Scientist: The surface this binder covers is mostly beta strand, rich in aromatic and aliphatic side chains, with a helix alongside. It belongs to a lipopolysaccharide kinase InaA family protein from Myroides odoratimimus, and the sequence may be just one domain of it.

The target is: MLSSPLKSQISSIDYVYRNIRKSKGLRSFENAERLNNLGINAPHSIAYFEYVSKGALRNSYYISEFIDTDITYRDLAQNQDCPNRERVLEEFVEFSFKLHENGINFLDHSPGNTLIKVREDGSHEFYLVDINRMKFDQEMSFSHRMKNLSHLTTNIQDIEKMATHYAELIGKSSRDVFIKLWLETIKFQYRFYKKKSIKNKVKKMYYQ

The starting minibinder, 75 residues long, is: MEEEVTIRGKGFPDVKKVNIQPNNKDGRKAARPYKDEETNSLIIIVSKVDEDGDETPVEAIIINLDTGKAKPIEF

Here is the predicted structure of the unmutated complex.
């Protein structure tokens, strides 16, 4: 019977309805505003618009400030010869730590979603892009923080460098941070490669 | 088919280039806004960007700022 579950079911439907009904454009706009109000760089929001047909959202657009850089974390990860690379990695870790300290879980914290702009004094600015999937007011446990960083790189030396600096910031041993970050990275890679890597390995083995 | 579009925002700054994110599935895209004073419209030219930085227009979005209606046009 549904009296109490009906009230709970209506509340659950309202929650899902609000979150499903918000377009990618609206979420990006709101998240950018909230990030900038917290002092965390995302390109300033300008506008969004939504195409709604027959009561259903068809598409949305988000328009933001253009940040004049072509450099992302992916470019840093792929280019071992970047000037001041170790310091850039440390600054990126500091930026990610600031997200976590502000209770922010950026679900798409991946290599292409942080723009890097070099200041005139040689320091770096980091801007989050593709920010529609972001949770605020999250208690960011050590495990959540390591999982959040687990999509960035598989380079073990970079994982060690980032973990060492993160350990200084959070007040944990470098070993504990490195082990957890590495394990979360492997877990993420296993899930991603499970479908494609097994297919490729079988194909290679069969044709040899 | 024309559809009603609600434009919400803080207004457009006086810049030559903005970032627009509807669909980046087909590679890098750049967007360049242009104001048409006769119609009070914002025209956003969306271009694919190749590895040399050359831009090839693929879509235009015309936004009438008086009505809030937008119309995409593919090239």

How do they meet?

Colleague: The structures and every shift in binding come from computation, with nothing measured. The binder's first two strands form backbone hydrogen bonds with the target's Y48, Y62 and S64, while its side chains cover the target's I46, F49, Y51, Y61 and I63. Each trial alters the parent, meaning the best design so far.

Scientist: The first trial combines I7→V and Q21→F. The binder's I7 rests on the target's F49, and Q21 pairs with the backbone of the target's Y62. What happens?

Colleague: The variant ranks worse, and no reliable bound structure emerges. Valine may cover less of F49, or phenylalanine may fit poorly, but the two effects can't be separated.

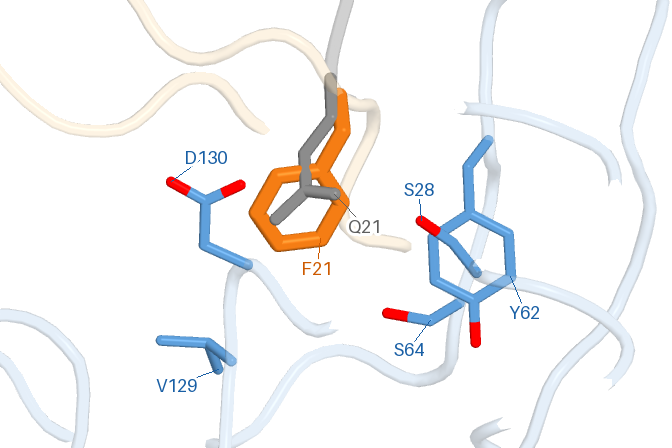
Q21→F near the target's Y62, S64 and D130, with the old side chain gray, the new one orange and target residues blue. Here and below, any dashes link polar atoms that lie close in one sampled model; the text goes by what most predictions agree on, which may be fewer bonds.

Scientist: What about K17→Q with P22→Y? The loop lysine lies against the target's F66, and the proline, in the second strand, against its Y61.

Colleague: That pair scores below the starting design, which remains the parent. Its placement on the target is uncertain, so the contacts can't tell us which substitution is responsible.

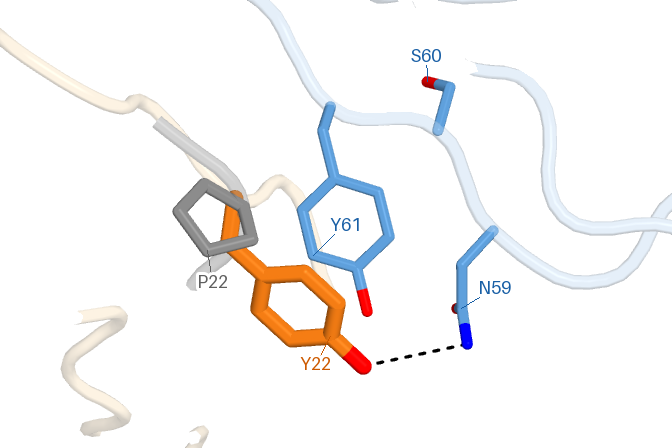
P22→Y with the target's N59, S60 and Y61.

Scientist: Next is N23→H, further along that strand. The asparagine only grazes the target's N59.

Colleague: The modelled interface improves, and this becomes the parent. H23 leans on the target's K24 and makes a backbone hydrogen bond with its S60. The binder's N24 also gains contacts with the target's N59 and Y61, although a few others are lost. The likely benefit is a longer stretch of strand pairing, with the ring reaching the helix.

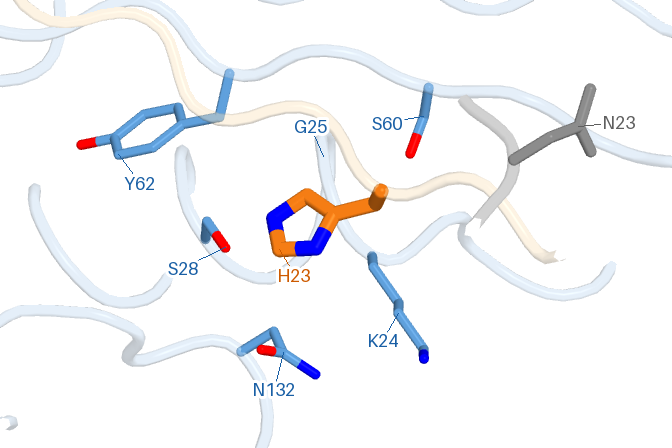
N23→H near the target's K24, G25 and S60, with the old binder laid onto the new pose.

Scientist: And T6→I, in the first strand? The threonine hardly reaches the target's F49.

Colleague: It is less likely to bind, by the model, and is dropped. Isoleucine does settle against the target's Y48, so the contacts leave the loss unexplained. An added hydrophobic contact needn't be a gain.

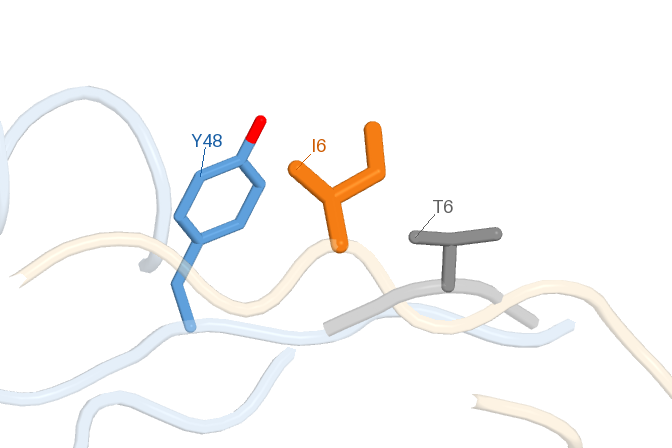
T6→I beside the target's Y48, with the old binder laid onto the new pose.

Scientist: Take I20→V with N24→P. The binder's I20 sits on the target's I63, while N24, in a loop, touches the target's N59 and hydrogen-bonds to its Y61.

Colleague: Together they rank worse than the parent. Valine only brushes the target's Y61 and Y62, and proline keeps no stable contact. The binder's E4 and T6 gain backbone bonds to the target, apparently without compensating. Either the shorter side chain or the lost amide could be the cause.

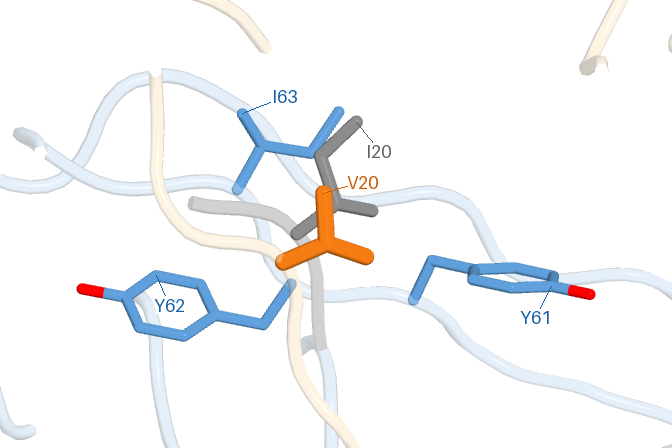
I20→V with the target's Y61, Y62 and I63.

Scientist: How does V5→P fare? That first-strand valine lies on the target's Y51.

Colleague: It scores about level with the parent, which stays. Proline still meets Y51, though the binder's F12 loses touch with the target's A47. A small nonpolar side chain seems sufficient here, even without a backbone NH.

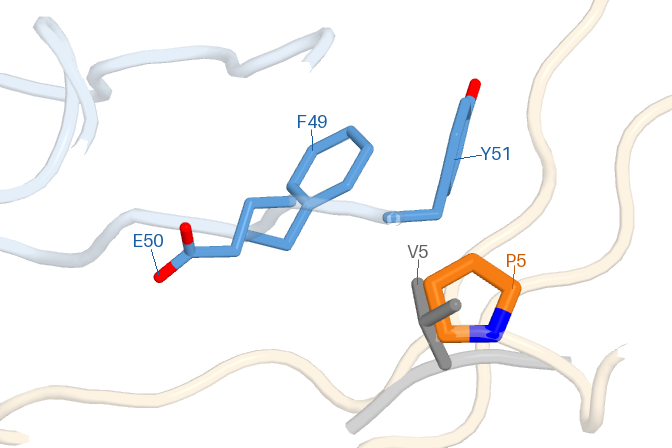
V5→P with the target's F49, E50 and Y51.

Scientist: Then I20→L, again where the isoleucine meets the target's I63.

Colleague: The modelled interface deteriorates sharply, leaving no trustworthy pose. Leucine is the same size but branches further from the backbone. Branching at the beta carbon favors strands, so that shape may matter here.

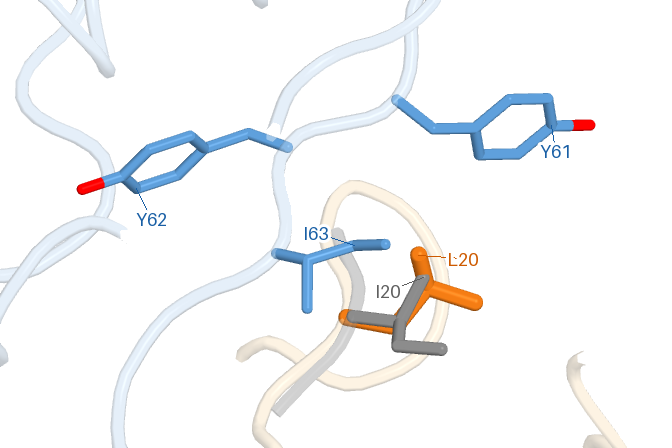
I20→L beside the target's Y61, Y62 and I63.

Scientist: Now N19→H and H23→D. N19 pairs with the backbone of the target's S64. H23 pairs with its S60 and touches its K24.

Colleague: This scores above the parent and replaces it. Both backbone pairings survive, and D23 adds packing on S60 and a further hydrogen bond to its backbone. The binder's Q21 now touches the target's Y62 and its K25 bonds to the backbone of the target's R58, while N24 loses its contacts. Firmer anchoring at this end of the strand may explain the gain, but neither substitution can claim it alone.

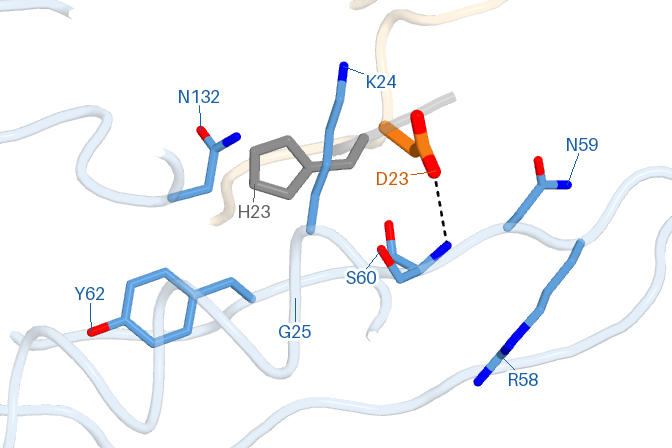
H23→D near the target's K24, R58, N59 and S60.

Scientist: What does F12→K do? This loop phenylalanine covers the target's I46, A47 and I63.

Colleague: The design is far less likely to bind, by the model, and has no dependable pose. A charged, flexible side chain is presumably a poor cover for that nonpolar patch.

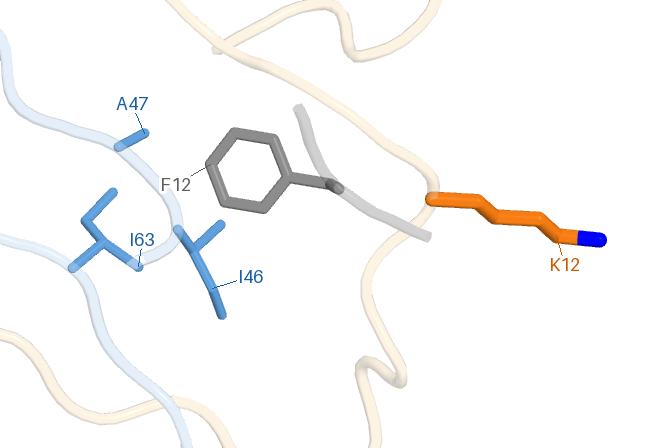
F12→K by the target's I46, A47 and I63, with the variant laid onto the earlier design's pose.

Scientist: And F12→L, over those same three residues?

Colleague: That also ranks far worse, so F12 stays. Leucine reaches only the target's I46. With lysine, this suggests the position needs a broad ring, and that being hydrophobic isn't enough.

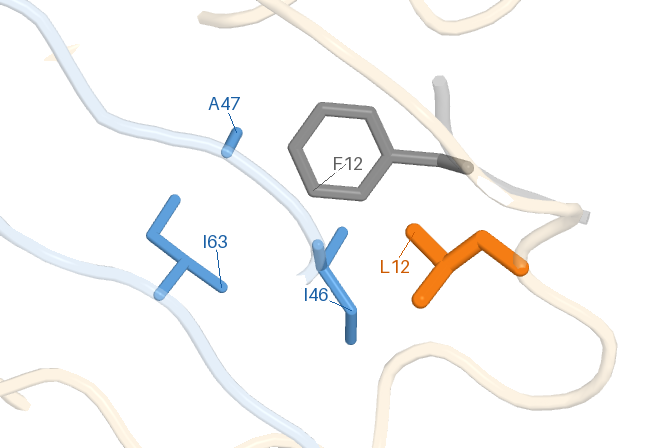
F12→L with the target's I46, A47 and I63.

Scientist: Consider P22→S, replacing the proline that lies on the target's Y61.

Colleague: It scores far below the parent, and the model can't place it with confidence. Proline fits well against aromatic rings and restricts the backbone. Losing either property could explain this result and contribute to the earlier one with tyrosine.

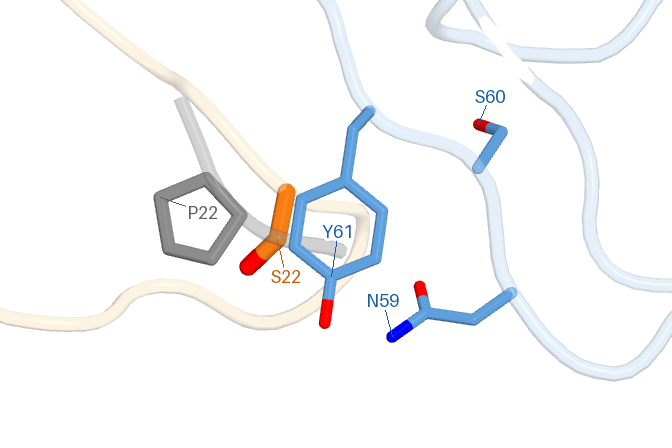
P22→S with the target's N59, S60 and Y61.

Scientist: Next come M1→Q and E59→S. The binder's M1 skims the target's V52 and S53. Its E59, in the fifth strand, hydrogen-bonds to the target's Y51 and Y61 and lies against Y51.

Colleague: The modelled interface deteriorates greatly, and the parent stands. Neither new residue holds a lasting contact, though the binder's E3 and T6 gain some. Serine is probably too short to reach the tyrosines, which makes it the likelier cause, but the trial doesn't isolate it.

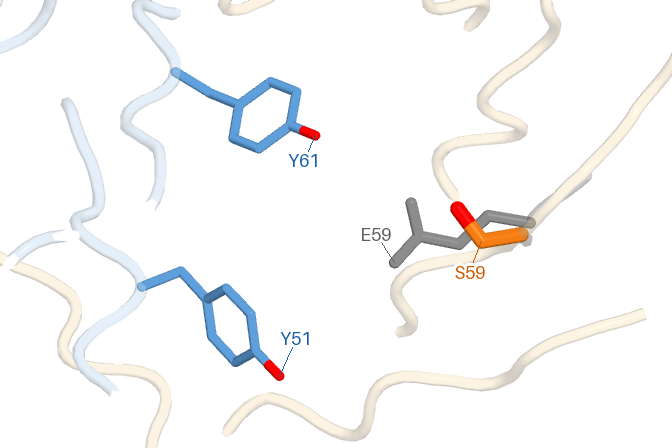
E59→S with the target's Y51 and Y61.

Scientist: What about G9→A, in the first strand? The glycine makes only faint contact with the target's F29, I46 and A47.

Colleague: It is more likely to bind, by the model, and becomes the parent. The new methyl group rests on the target's A47. The binder's E4 and T6 pair with the backbone of the target's V52 and E50, while F12, Q21 and K25 each lose a contact. Those pairings also appeared in a variant that ranked worse, so I suspect the gain comes from filling a small gap and stiffening the strand.

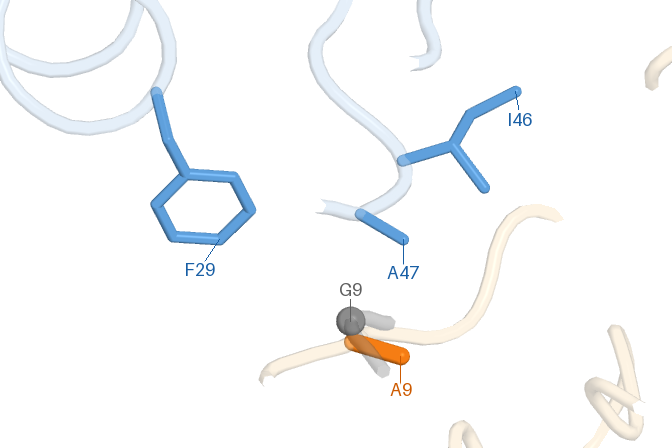
G9→A with the target's F29, I46 and A47.

Scientist: Now I20→V by itself. In this parent, the isoleucine touches the target's Y61 and I63.

Colleague: The two rank about equally, and isoleucine is kept. Valine holds on to the target's I63, and the binder's V46 picks up Y61. Tolerating valine but not leucine fits a preference for beta branching. It also points to N24→P in the earlier pair, although the parent has changed since.

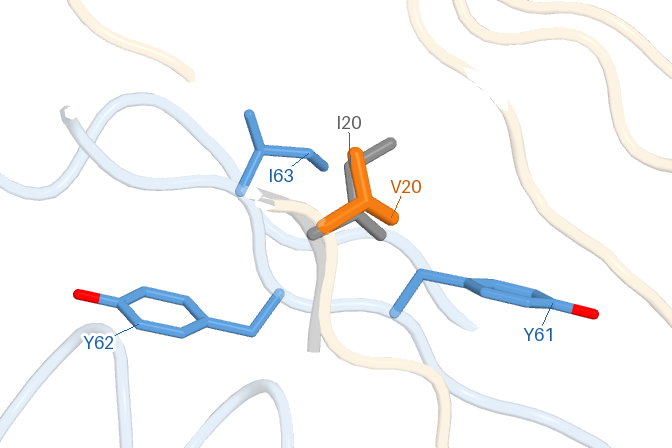
I20→V beside the target's Y61, Y62 and I63.

Scientist: And I7→M with D23→F? I7 rests on the target's F49, while D23 now touches the target's K24 and pairs with its S60.

Colleague: The combination ranks better and is carried forward. Methionine stays on F49. Phenylalanine keeps the backbone bond and spreads over the target's K24, G25 and S60. Glycine leaves room on a helix for a flat ring, which may help, though methionine could contribute too. Histidine, aspartate and phenylalanine all pair with S60, so that bond looks like the common thread.

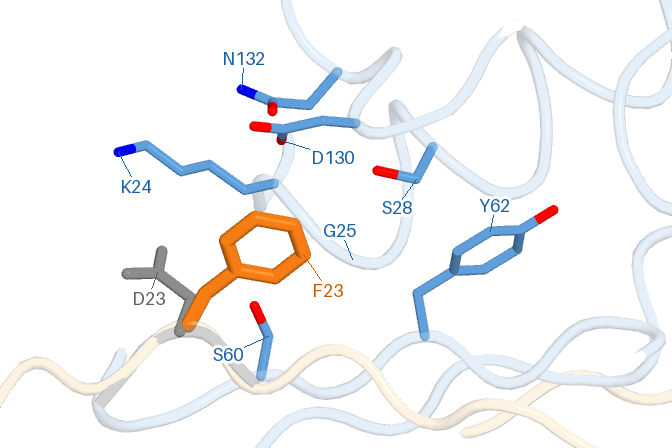
D23→F with the target's K24, G25, S28 and S60.

Scientist: Which design is best overall?

Colleague: That one, carrying I7→M, G9→A, N19→H and N23→F relative to the start. It ranks far better than the starting design, and its predicted interface is confident.

Its sequence is: MEEEVTMRAKGFPDVKKVHIQPFNKDGRKAARPYKDEETNSLIIIVSKVDEDGDETPVEAIIINLDTGKAKPIEF

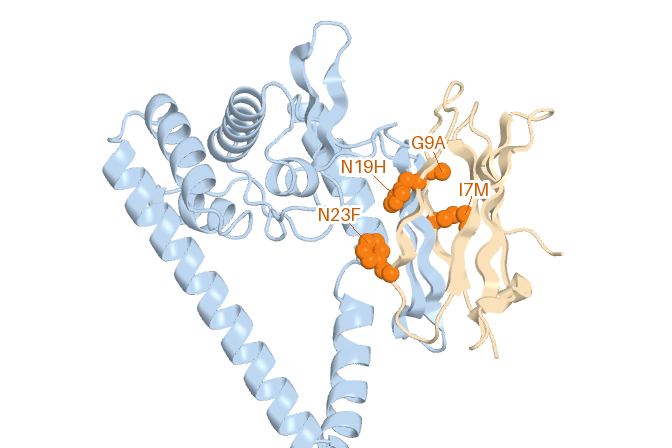
The whole final complex, with the target pale blue, the binder pale orange and side chains that differ from the start as orange spheres.

Scientist: So what does this target want from a binder?

Colleague: The predictions favor backbone pairing along two target strands. The binder's E4, T6 and R8 pair with the target's V52, E50 and Y48, and its H19, Q21 and F23 with the target's S64, Y62 and S60. Alongside, the binder's R8 and K10 form salt bridges with the target's E30 and E33, though neither was varied.

For binder side chains, they favor alanine over glycine at 9, a broad aromatic at 12 against the target's I46, isoleucine or valine at 20 against its I63, and proline at 22 against its Y61. Position 5 accepts valine or proline. With less certainty, since these changed in pairs, they favor methionine at 7, phenylalanine at 23, and keeping N24 and E59.

They disfavor isoleucine at 6, lysine or leucine at 12, leucine at 20 and serine at 22. On this surface, predicted binding seems to depend on a side chain's shape as well as on how hydrophobic it is.